Mutating a minibinder against a putative acetyltransferase

The target is a putative acetyltransferase from Pseudomonadota: MDFILAPASANDAETVAELTKELLEEIMAMTGARHFSADTSALATLCREFLAGEDYAAYLACHAGKEVGFITLSETRALYAGGRFGIIPECYVHPAFRGNGLGAKLLAEAREHARSRGWKRLEVTTPPLPVFDRTLQFYQANGFEVAGGRKLKSAIE

The starting binder, 75 residues long: MKDFEKIEKEPSLSPYMEEGFEFYRSKEGNYLLKRTKTGKKVFIPHNQPGVTARDVAKGILKAVKDILEEEKKNQ

Predicted starting complex, target first:
Amino acid sequence: MDFILAPASANDAETVAELTKELLEEIMAMTGARHFSADTSALATLCREFLAGEDYAAYLACHAGKEVGFITLSETRALYAGGRFGIIPECYVHPAFRGNGLGAKLLAEAREHARSRGWKRLEVTTPPLPVFDRTLQFYQANGFEVAGGRKLKSAIE
Amino acid sequence: MKDFEKIEKEPSLSPYMEEGFEFYRSKEGNYLLKRTKTGKKVFIPHNQPGVTARDVAKGILKAVKDILEEEKKNQ
């Protein structure tokens, strides 16, 4: 199975949004929780805005004229990281295309992007464990290691 | 061209690189595909109105296919 990865532009915002919604719906279905409520139109508006900046990128994986996966990258900075680095907010392969090495290709694209940006580090957080232990295993098989700690959130009004 | 940089590593393009194609990207994000043995070049636009990642992927596959088919006819 051959896949071609290409960077997304503003013209791809709706496609990135649709795939993001699929990912979020899968997470909610598997965890039994309803933590996400954005519709495709709202996500596309955000995606278009983010792609206009230089601190955000998305890559789409194409097979036989269809987008079947994507990865997003967000630049940030921290003293503990020694400078600027990348976060992977979303990485998704359509279920019908899993087991074909596309996830690894998406991570390799992220590493090339990181290299071009001068990032020395990529970070990612899995969806809740143990439900998503396969996702953790995927990242570990592709060179990521557990950094420790827990991700916490607090809503700001 | 002076505004294009060679893509040295790209796993999704690796099979085509092994078959004798080189790929380049401009600062604007456009692609240039080069057939190594003939020097034939194909421009694949990106980051233009209406051009999607899908269009880029299709353009690359079509360029590879067309070049290889033309070479078969000349054997």
């Amino acid at each position: 199975m051959d896949f071609i990865l290409a960077p997304a532009s503003a013209n791809d915002a709706e496609t990135v949004a649709e795939l993001t919604k699929e990912l979020l719906e899968e997470i909610m279905a598997m965890t039994g929780a309803r933590h996400f409520s954005a519709d495709t139109s709202a996500l596309a508006t955000l995606c278009r805005e983010f792609l206009a900046g230089e601190d955000y990128a998305a890559y789409l994986a194409c097979h036989a004229g269809k987008e079947v996966g994507f990865i997003t990258l967000s630049e940030t900075r921290a003293l503990y990281a020694g400078g600027r680095f990348g976060i992977i907010p979303e990485c998704y392969v359509h279920p019908a295309f899993r087991g074909n090495g596309l996830g690894a290709k998406l991570l390799a694209e992220a590493r090339e992007h990181a290299r071009s940006r001068g990032w020395k580090r990529l970070e990612v957080t899995t969806p809740p464990l143990p439900v998503f232990d396969r996702t953790l295993q995927f990242y570990q098989a592709n060179g990521f290691e557990v950094a420790g700690g827990r991700k916490l959130k607090s809503a700001i009004e | 061209m002076k505004d294009f940089e060679k893509i040295e590593k790209e796993p999704s393009l690796s099979p085509y690189m092994e078959e004798g194609f080189e790929f380049y990207r401009s600062k604007e994000g456009n692609y240039l595909l080069k057939r190594t043995k003939t020097g034939k070049k194909v421009f694949i636009p990106h980051n233009q109105p209406g051009v999607t990642a899908r269009d880029v992927a299709k353009g690359i596959l079509k360029a590879v296919k067309d070049i290889l088919e033309e070479e078969k006819k000349n054997q």

Every structure and outcome here comes from computation, and none is measured.

Is K58N a predicted improvement or a regression from the starting binder? Neither; it performs on par. Lysine and asparagine alike only graze target G65 from the binder's second helix, so there seems little to lose. The starting binder remains the current lead.

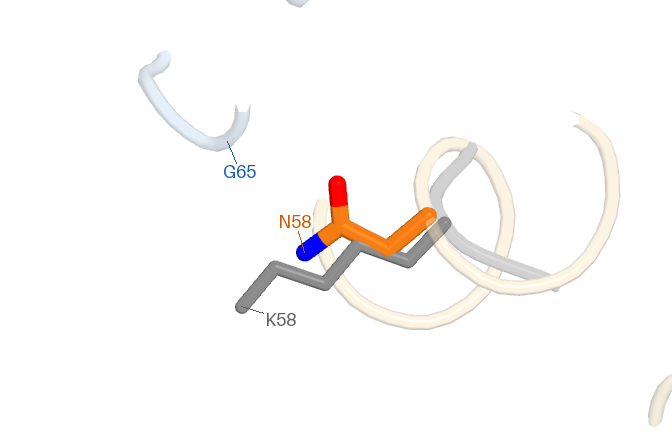
K58N near target G65, with the old side chain gray, the new one orange and target residues blue. Each close-up shows one of several predicted models, with close polar atoms joined by dashes; a bond that most other predictions lack is treated as absent in the text.

Does H46V strengthen the binder's predicted hold? No, it stays roughly where it was. The loop histidine lies against target P7 and hydrogen-bonds to its backbone, whereas valine only brushes it. Those contacts appear dispensable, and the current lead stands.

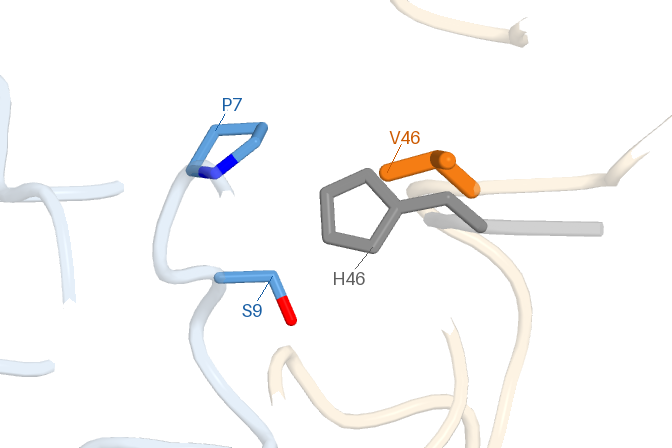
H46V with target P7 and S9.

Good or bad for predicted binding: P49A? Bad, so proline stays. Either residue makes only glancing contact with target N11, which leaves the loss unexplained. Proline's rigid ring may help shape this binder loop, whose backbone hydrogen-bonds to N11.

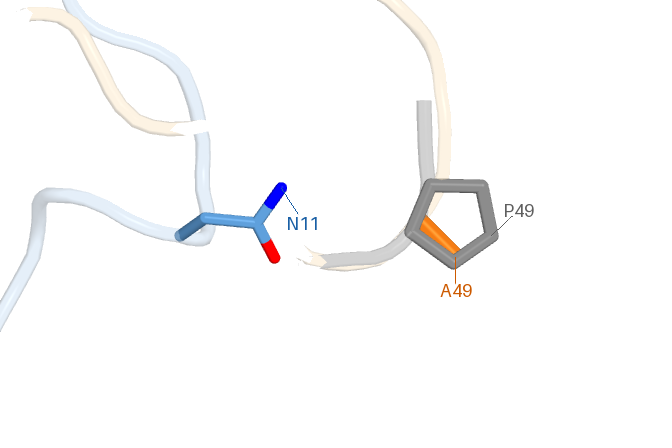
P49A beside target N11.

Does T52L leave predicted binding increased, decreased or unchanged? About unchanged, and threonine stays. Just before the second helix, leucine keeps threonine's packing against target N11 and adds target D12. Binder K58 settles against target G65, while binder R54 loses its hydrogen bond there, so gains and losses may cancel.

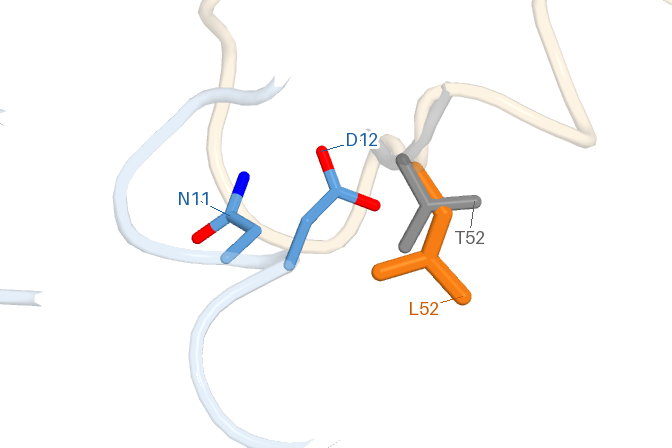
T52L with target N11 and D12.

What does T52I do to the modelled interaction? It loosens it greatly and is discarded. Isoleucine reaches target N11 and D12 just as leucine does. Binder P11 even gains packing on target K105, and binder R25 a salt bridge to target E109. The contacts do not explain why two such similar side chains fare so differently.

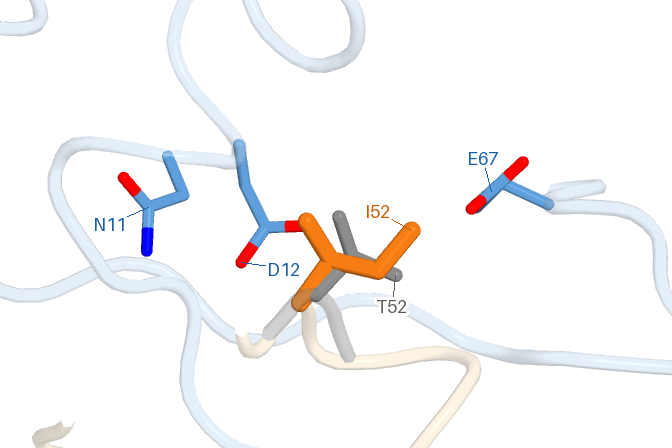
T52I with target N11, D12 and E67.

True or false: K58E with L61V weakens predicted binding. False; it barely shifts, and neither mutation is kept. On the second helix, E58 turns a faint contact with target G65 into packing and a backbone hydrogen bond, while the shorter V61 nearly loses leucine's contact with target I4. One may offset the other.

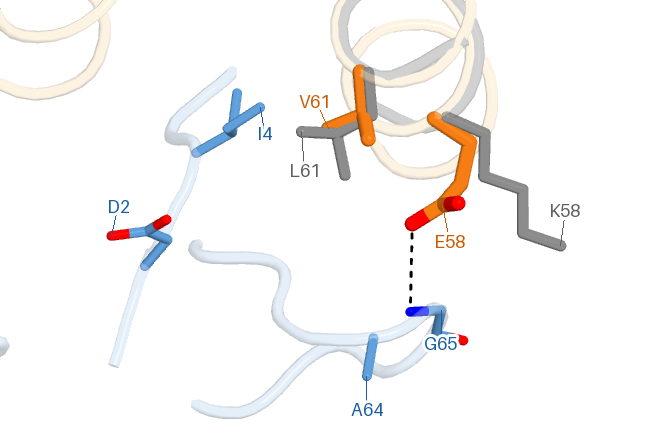
K58E and L61V with target D2, I4, A64 and G65.

Is P11Q with R54Q a predicted improvement or a regression from the current lead? A large regression, and the candidate is dropped. In the current lead, loop residue P11 rests on target A108, while R54 on the second helix forms a salt bridge with target E67 and hydrogen-bonds to the backbone of target G65. Neutral glutamine cannot form a salt bridge, but the candidate has no reliable modelled placement, and the two mutations cannot be judged separately.

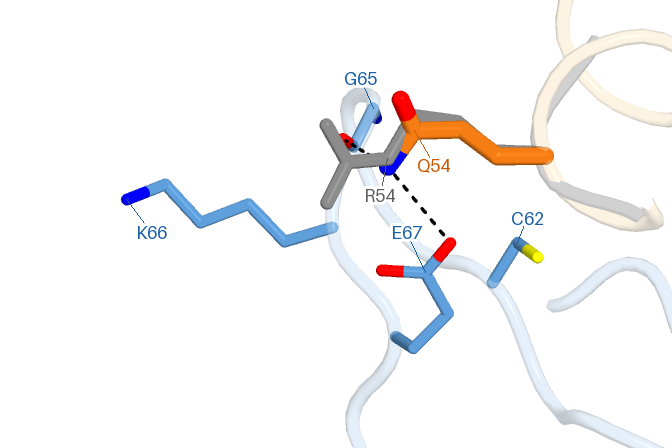
R54Q with target C62, G65, K66 and E67.

Does A53E strengthen the predicted hold on the target? No, it gets far weaker, so alanine stays. At the start of the second helix, alanine nestles against target A6 and L60, and its backbone hydrogen-bonds to target D12. The candidate's position is too uncertain to give contacts, but glutamate would plausibly put a negative charge into a nonpolar spot beside an acidic residue.

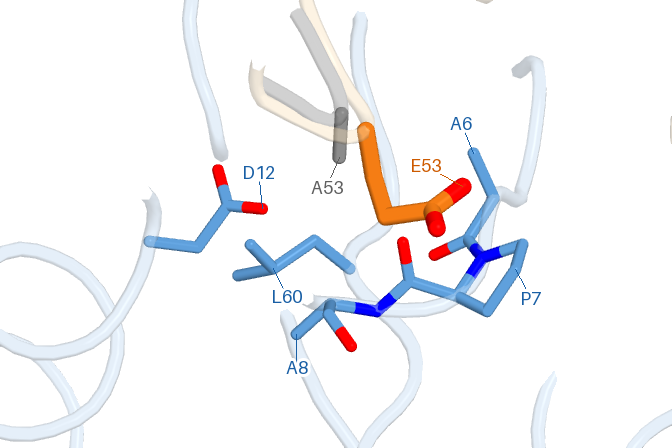
A53E laid onto the earlier design's pose, with target A6, P7, A8, D12 and L60.

Good or bad for predicted binding: E10N with I60T? Bad, and the pair is set aside. In a binder loop, N10 replaces a like-charge approach to target E109 with a hydrogen bond. On the second helix, the smaller, polar T60 gives up isoleucine's packing on target I4. Binder P11 gains contact with target K105, but binder S12 loses its contact with I4 and its hydrogen bond to the backbone of target L5. The losses around I4 may outweigh the gains.

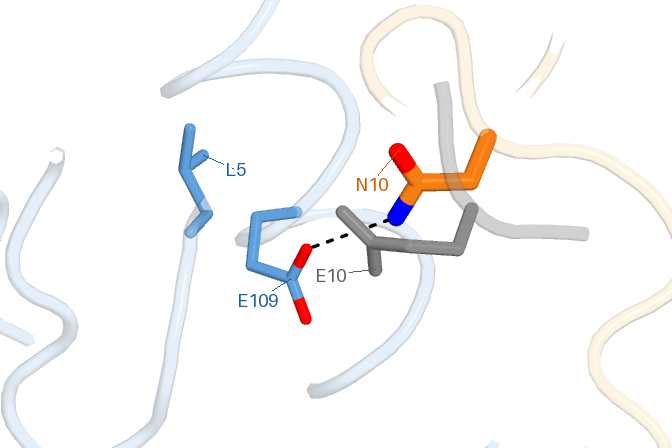
E10N with target L5 and E109.

With A53V, is predicted binding increased, decreased or unchanged? Increased, and this candidate becomes the current lead. Valine keeps alanine's contacts with target A6 and L60 and the backbone hydrogen bond to target D12, and now packs against D12 too. Binder R25 comes to rest on target P7, while binder V56 leaves A6. A little more nonpolar bulk seems to fill a spot that does not accept glutamate.

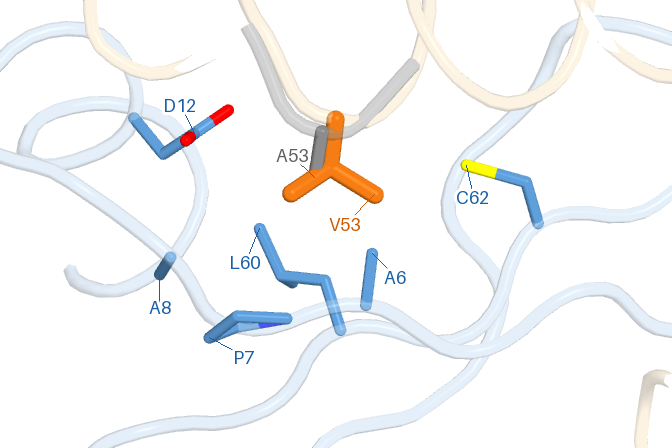
A53V with target A6, P7, A8, D12, L60 and C62.

What does R25H with Y31F do to the modelled interaction? It loosens it, so neither is kept. Both sit on binder strands. The shorter H25 loses arginine's packing on target P7, and F31, lacking tyrosine's hydroxyl, skims only target A6 instead of both A6 and P7. Reduced coverage of P7 may be the cost, though neither mutation is tested alone.

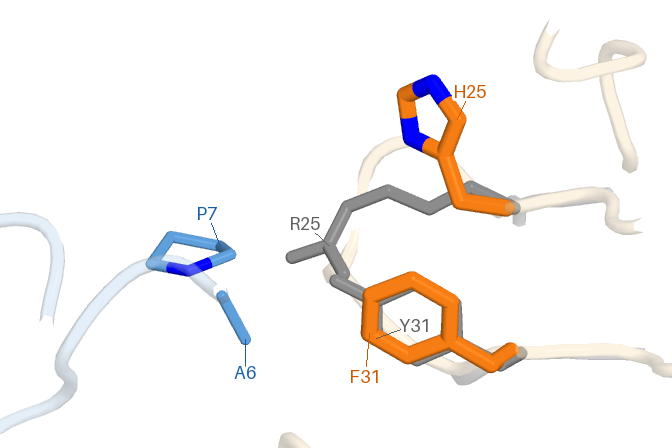
R25H and Y31F with target A6 and P7.

True or false: P11I with R54K weakens predicted binding. True, and the current lead holds. I11 extends proline's packing from target A108 to K105. K54 retains the salt bridge to target E67 but loses arginine's hydrogen bond to the backbone of target G65. That lost bond, a loop loosened without proline, or both could be responsible.

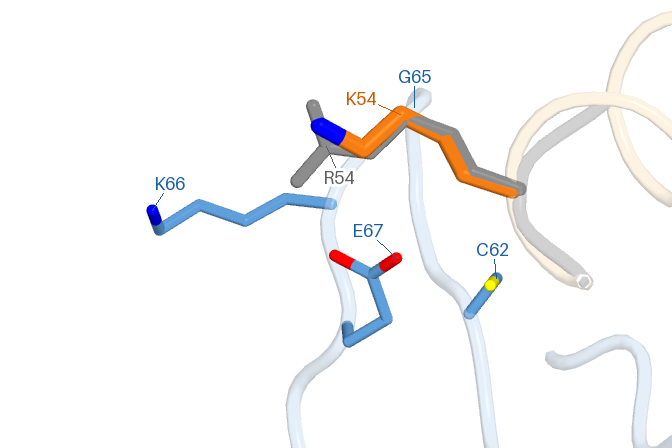
R54K with target C62, G65, K66 and E67.

Is E10N alone a predicted improvement or a regression from the current lead? An improvement, and it is carried forward alongside A53V. Glutamate sits close to target E109, where two negative charges would repel; neutral asparagine hydrogen-bonds to it instead. This points to I60T as the liability in the earlier pair, although that candidate also lacked A53V.

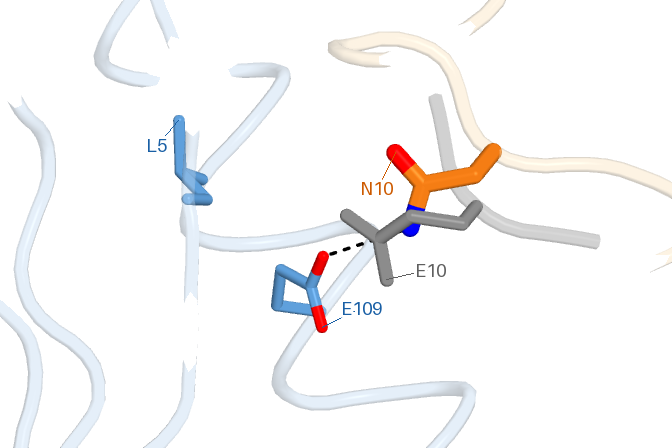
E10N with target L5 and E109.

Does S12Q strengthen the binder's predicted hold? No, it becomes far weaker, and serine stays. This small loop residue tucks against target I4 and L5 and hydrogen-bonds to the L5 backbone. Glutamine may be too long to fit so close to the target's strand, but without a dependable model of this complex, that remains an inference.

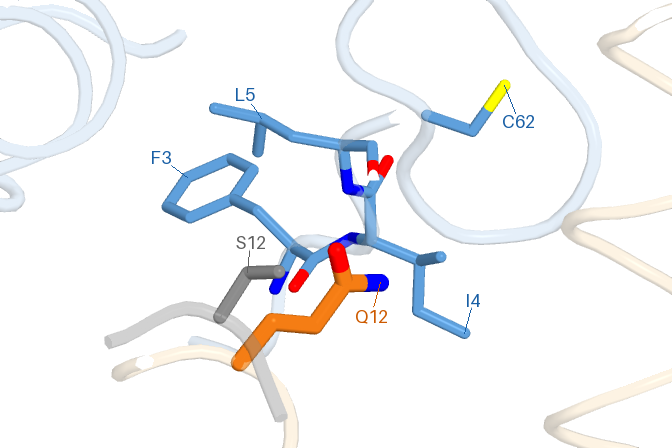
S12Q laid onto the earlier design's pose, with target F3, I4, L5 and C62.

Good or bad for predicted binding: R54Y? Very bad, so arginine remains. Tyrosine still lies against target G65 but loses the hydrogen bond to its backbone and all contact with target E67, including the salt bridge. Together with the earlier candidates carrying glutamine or lysine here, this suggests that positive charge matters and that arginine supplies it best.

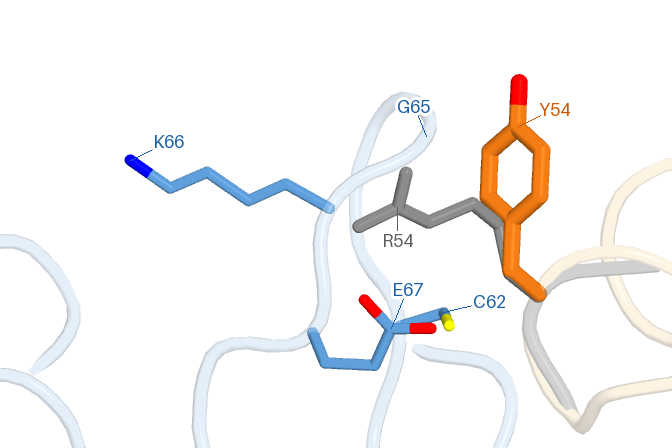
R54Y with target C62, G65, K66 and E67.

Does H46F leave predicted binding increased, decreased or unchanged? Decreased, and it is not kept. Phenylalanine spreads across target P7, A8 and S9 but lacks histidine's hydrogen bond to the P7 backbone. Valine gives up that bond without a clear cost, so the likelier problem is a bulky, nonpolar ring against a partly polar loop.

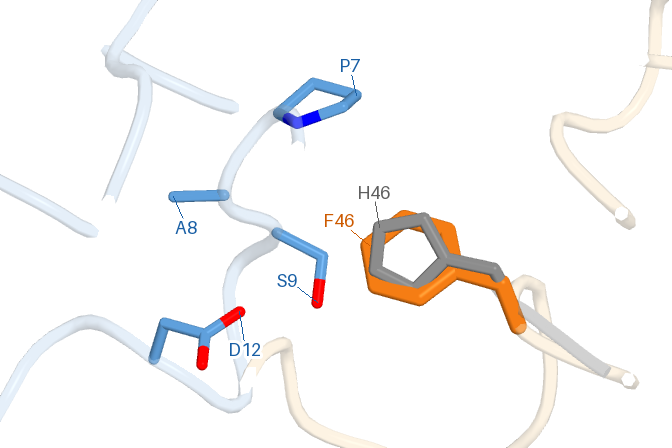
H46F with target P7, A8, S9 and D12.

What does F43Y with H46K do to the modelled interaction? It tightens it, and both mutations join the current lead. K46 trades histidine's contacts with target P7 for a hydrogen bond to target S9 and a salt bridge to target D12. Strand position 43 has no lasting target contact before or after. Elsewhere, binder R25 gains a salt bridge to target E109 and binder Y31 packs against target A6, while binder S12 loses packing on target L5. Lysine's charge pairing is a plausible cause, but no candidate separates it from F43Y.

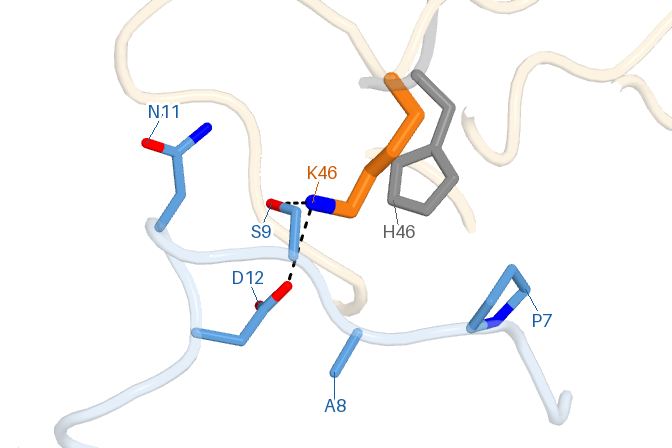
H46K with target P7, A8, S9, N11 and D12.

True or false: E19L weakens predicted binding. False; it hardly moves, and glutamate stays. Neither side chain makes a lasting contact with the target from this spot on the binder's first helix, which probably explains why removing the charge matters so little.

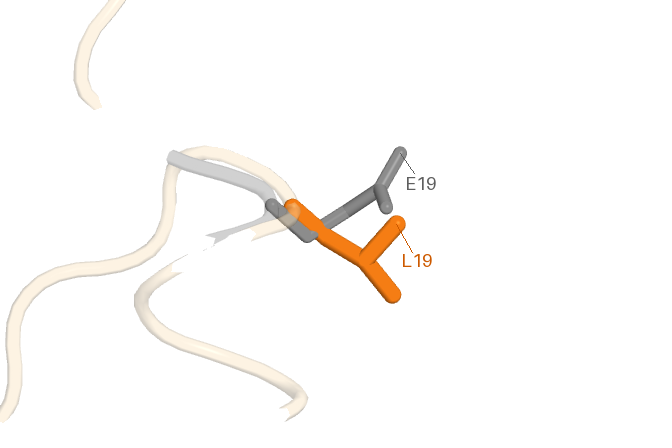
E19L, with no target residue close enough to be drawn.

The best design overall carries E10N, F43Y, H46K and A53V. Its interface is confidently modelled, and it is predicted to bind far better than the starting binder: MKDFEKIEKNPSLSPYMEEGFEFYRSKEGNYLLKRTKTGKKVYIPKNQPGVTVRDVAKGILKAVKDILEEEKKNQ

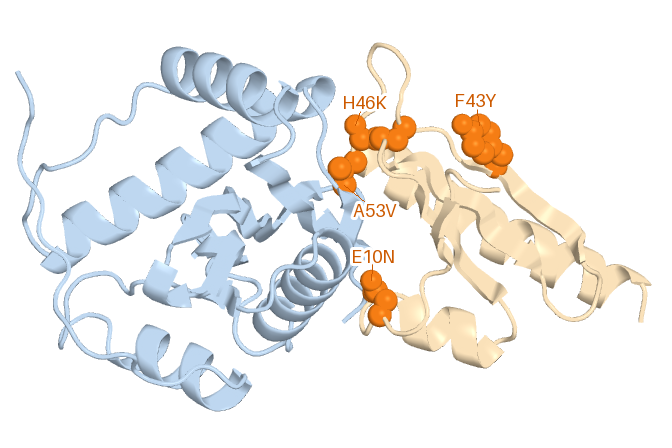
The whole final complex, with the target pale blue, the binder pale orange and the side chains that differ from the start as orange spheres.

For this target, the predictions favor nonpolar packing flanked by well-matched polar contacts. Binder position 53 does best with a compact hydrophobic side chain, valine, against target A6 and L60. Binder Y16, A57, I60 and L61 cover target I4, while binder R25 and Y31 cover target P7. The binder loop leading into the second helix holds target N11 through backbone hydrogen bonds, and is best left with P49 and either threonine or leucine at 52.

The target's acidic residues call for positive or neutral polar partners: arginine at binder position 54 for E67, asparagine at 10 for E109, and probably lysine at 46 for D12. Binder positions 19 and 58 look tolerant of the changes tried.

The predictions argue against acidic side chains at binder positions 10 and 53, glutamine in place of the small S12, phenylalanine at 46, isoleucine at 52, loss of the positive charge at 54, and probably a small polar residue at 60.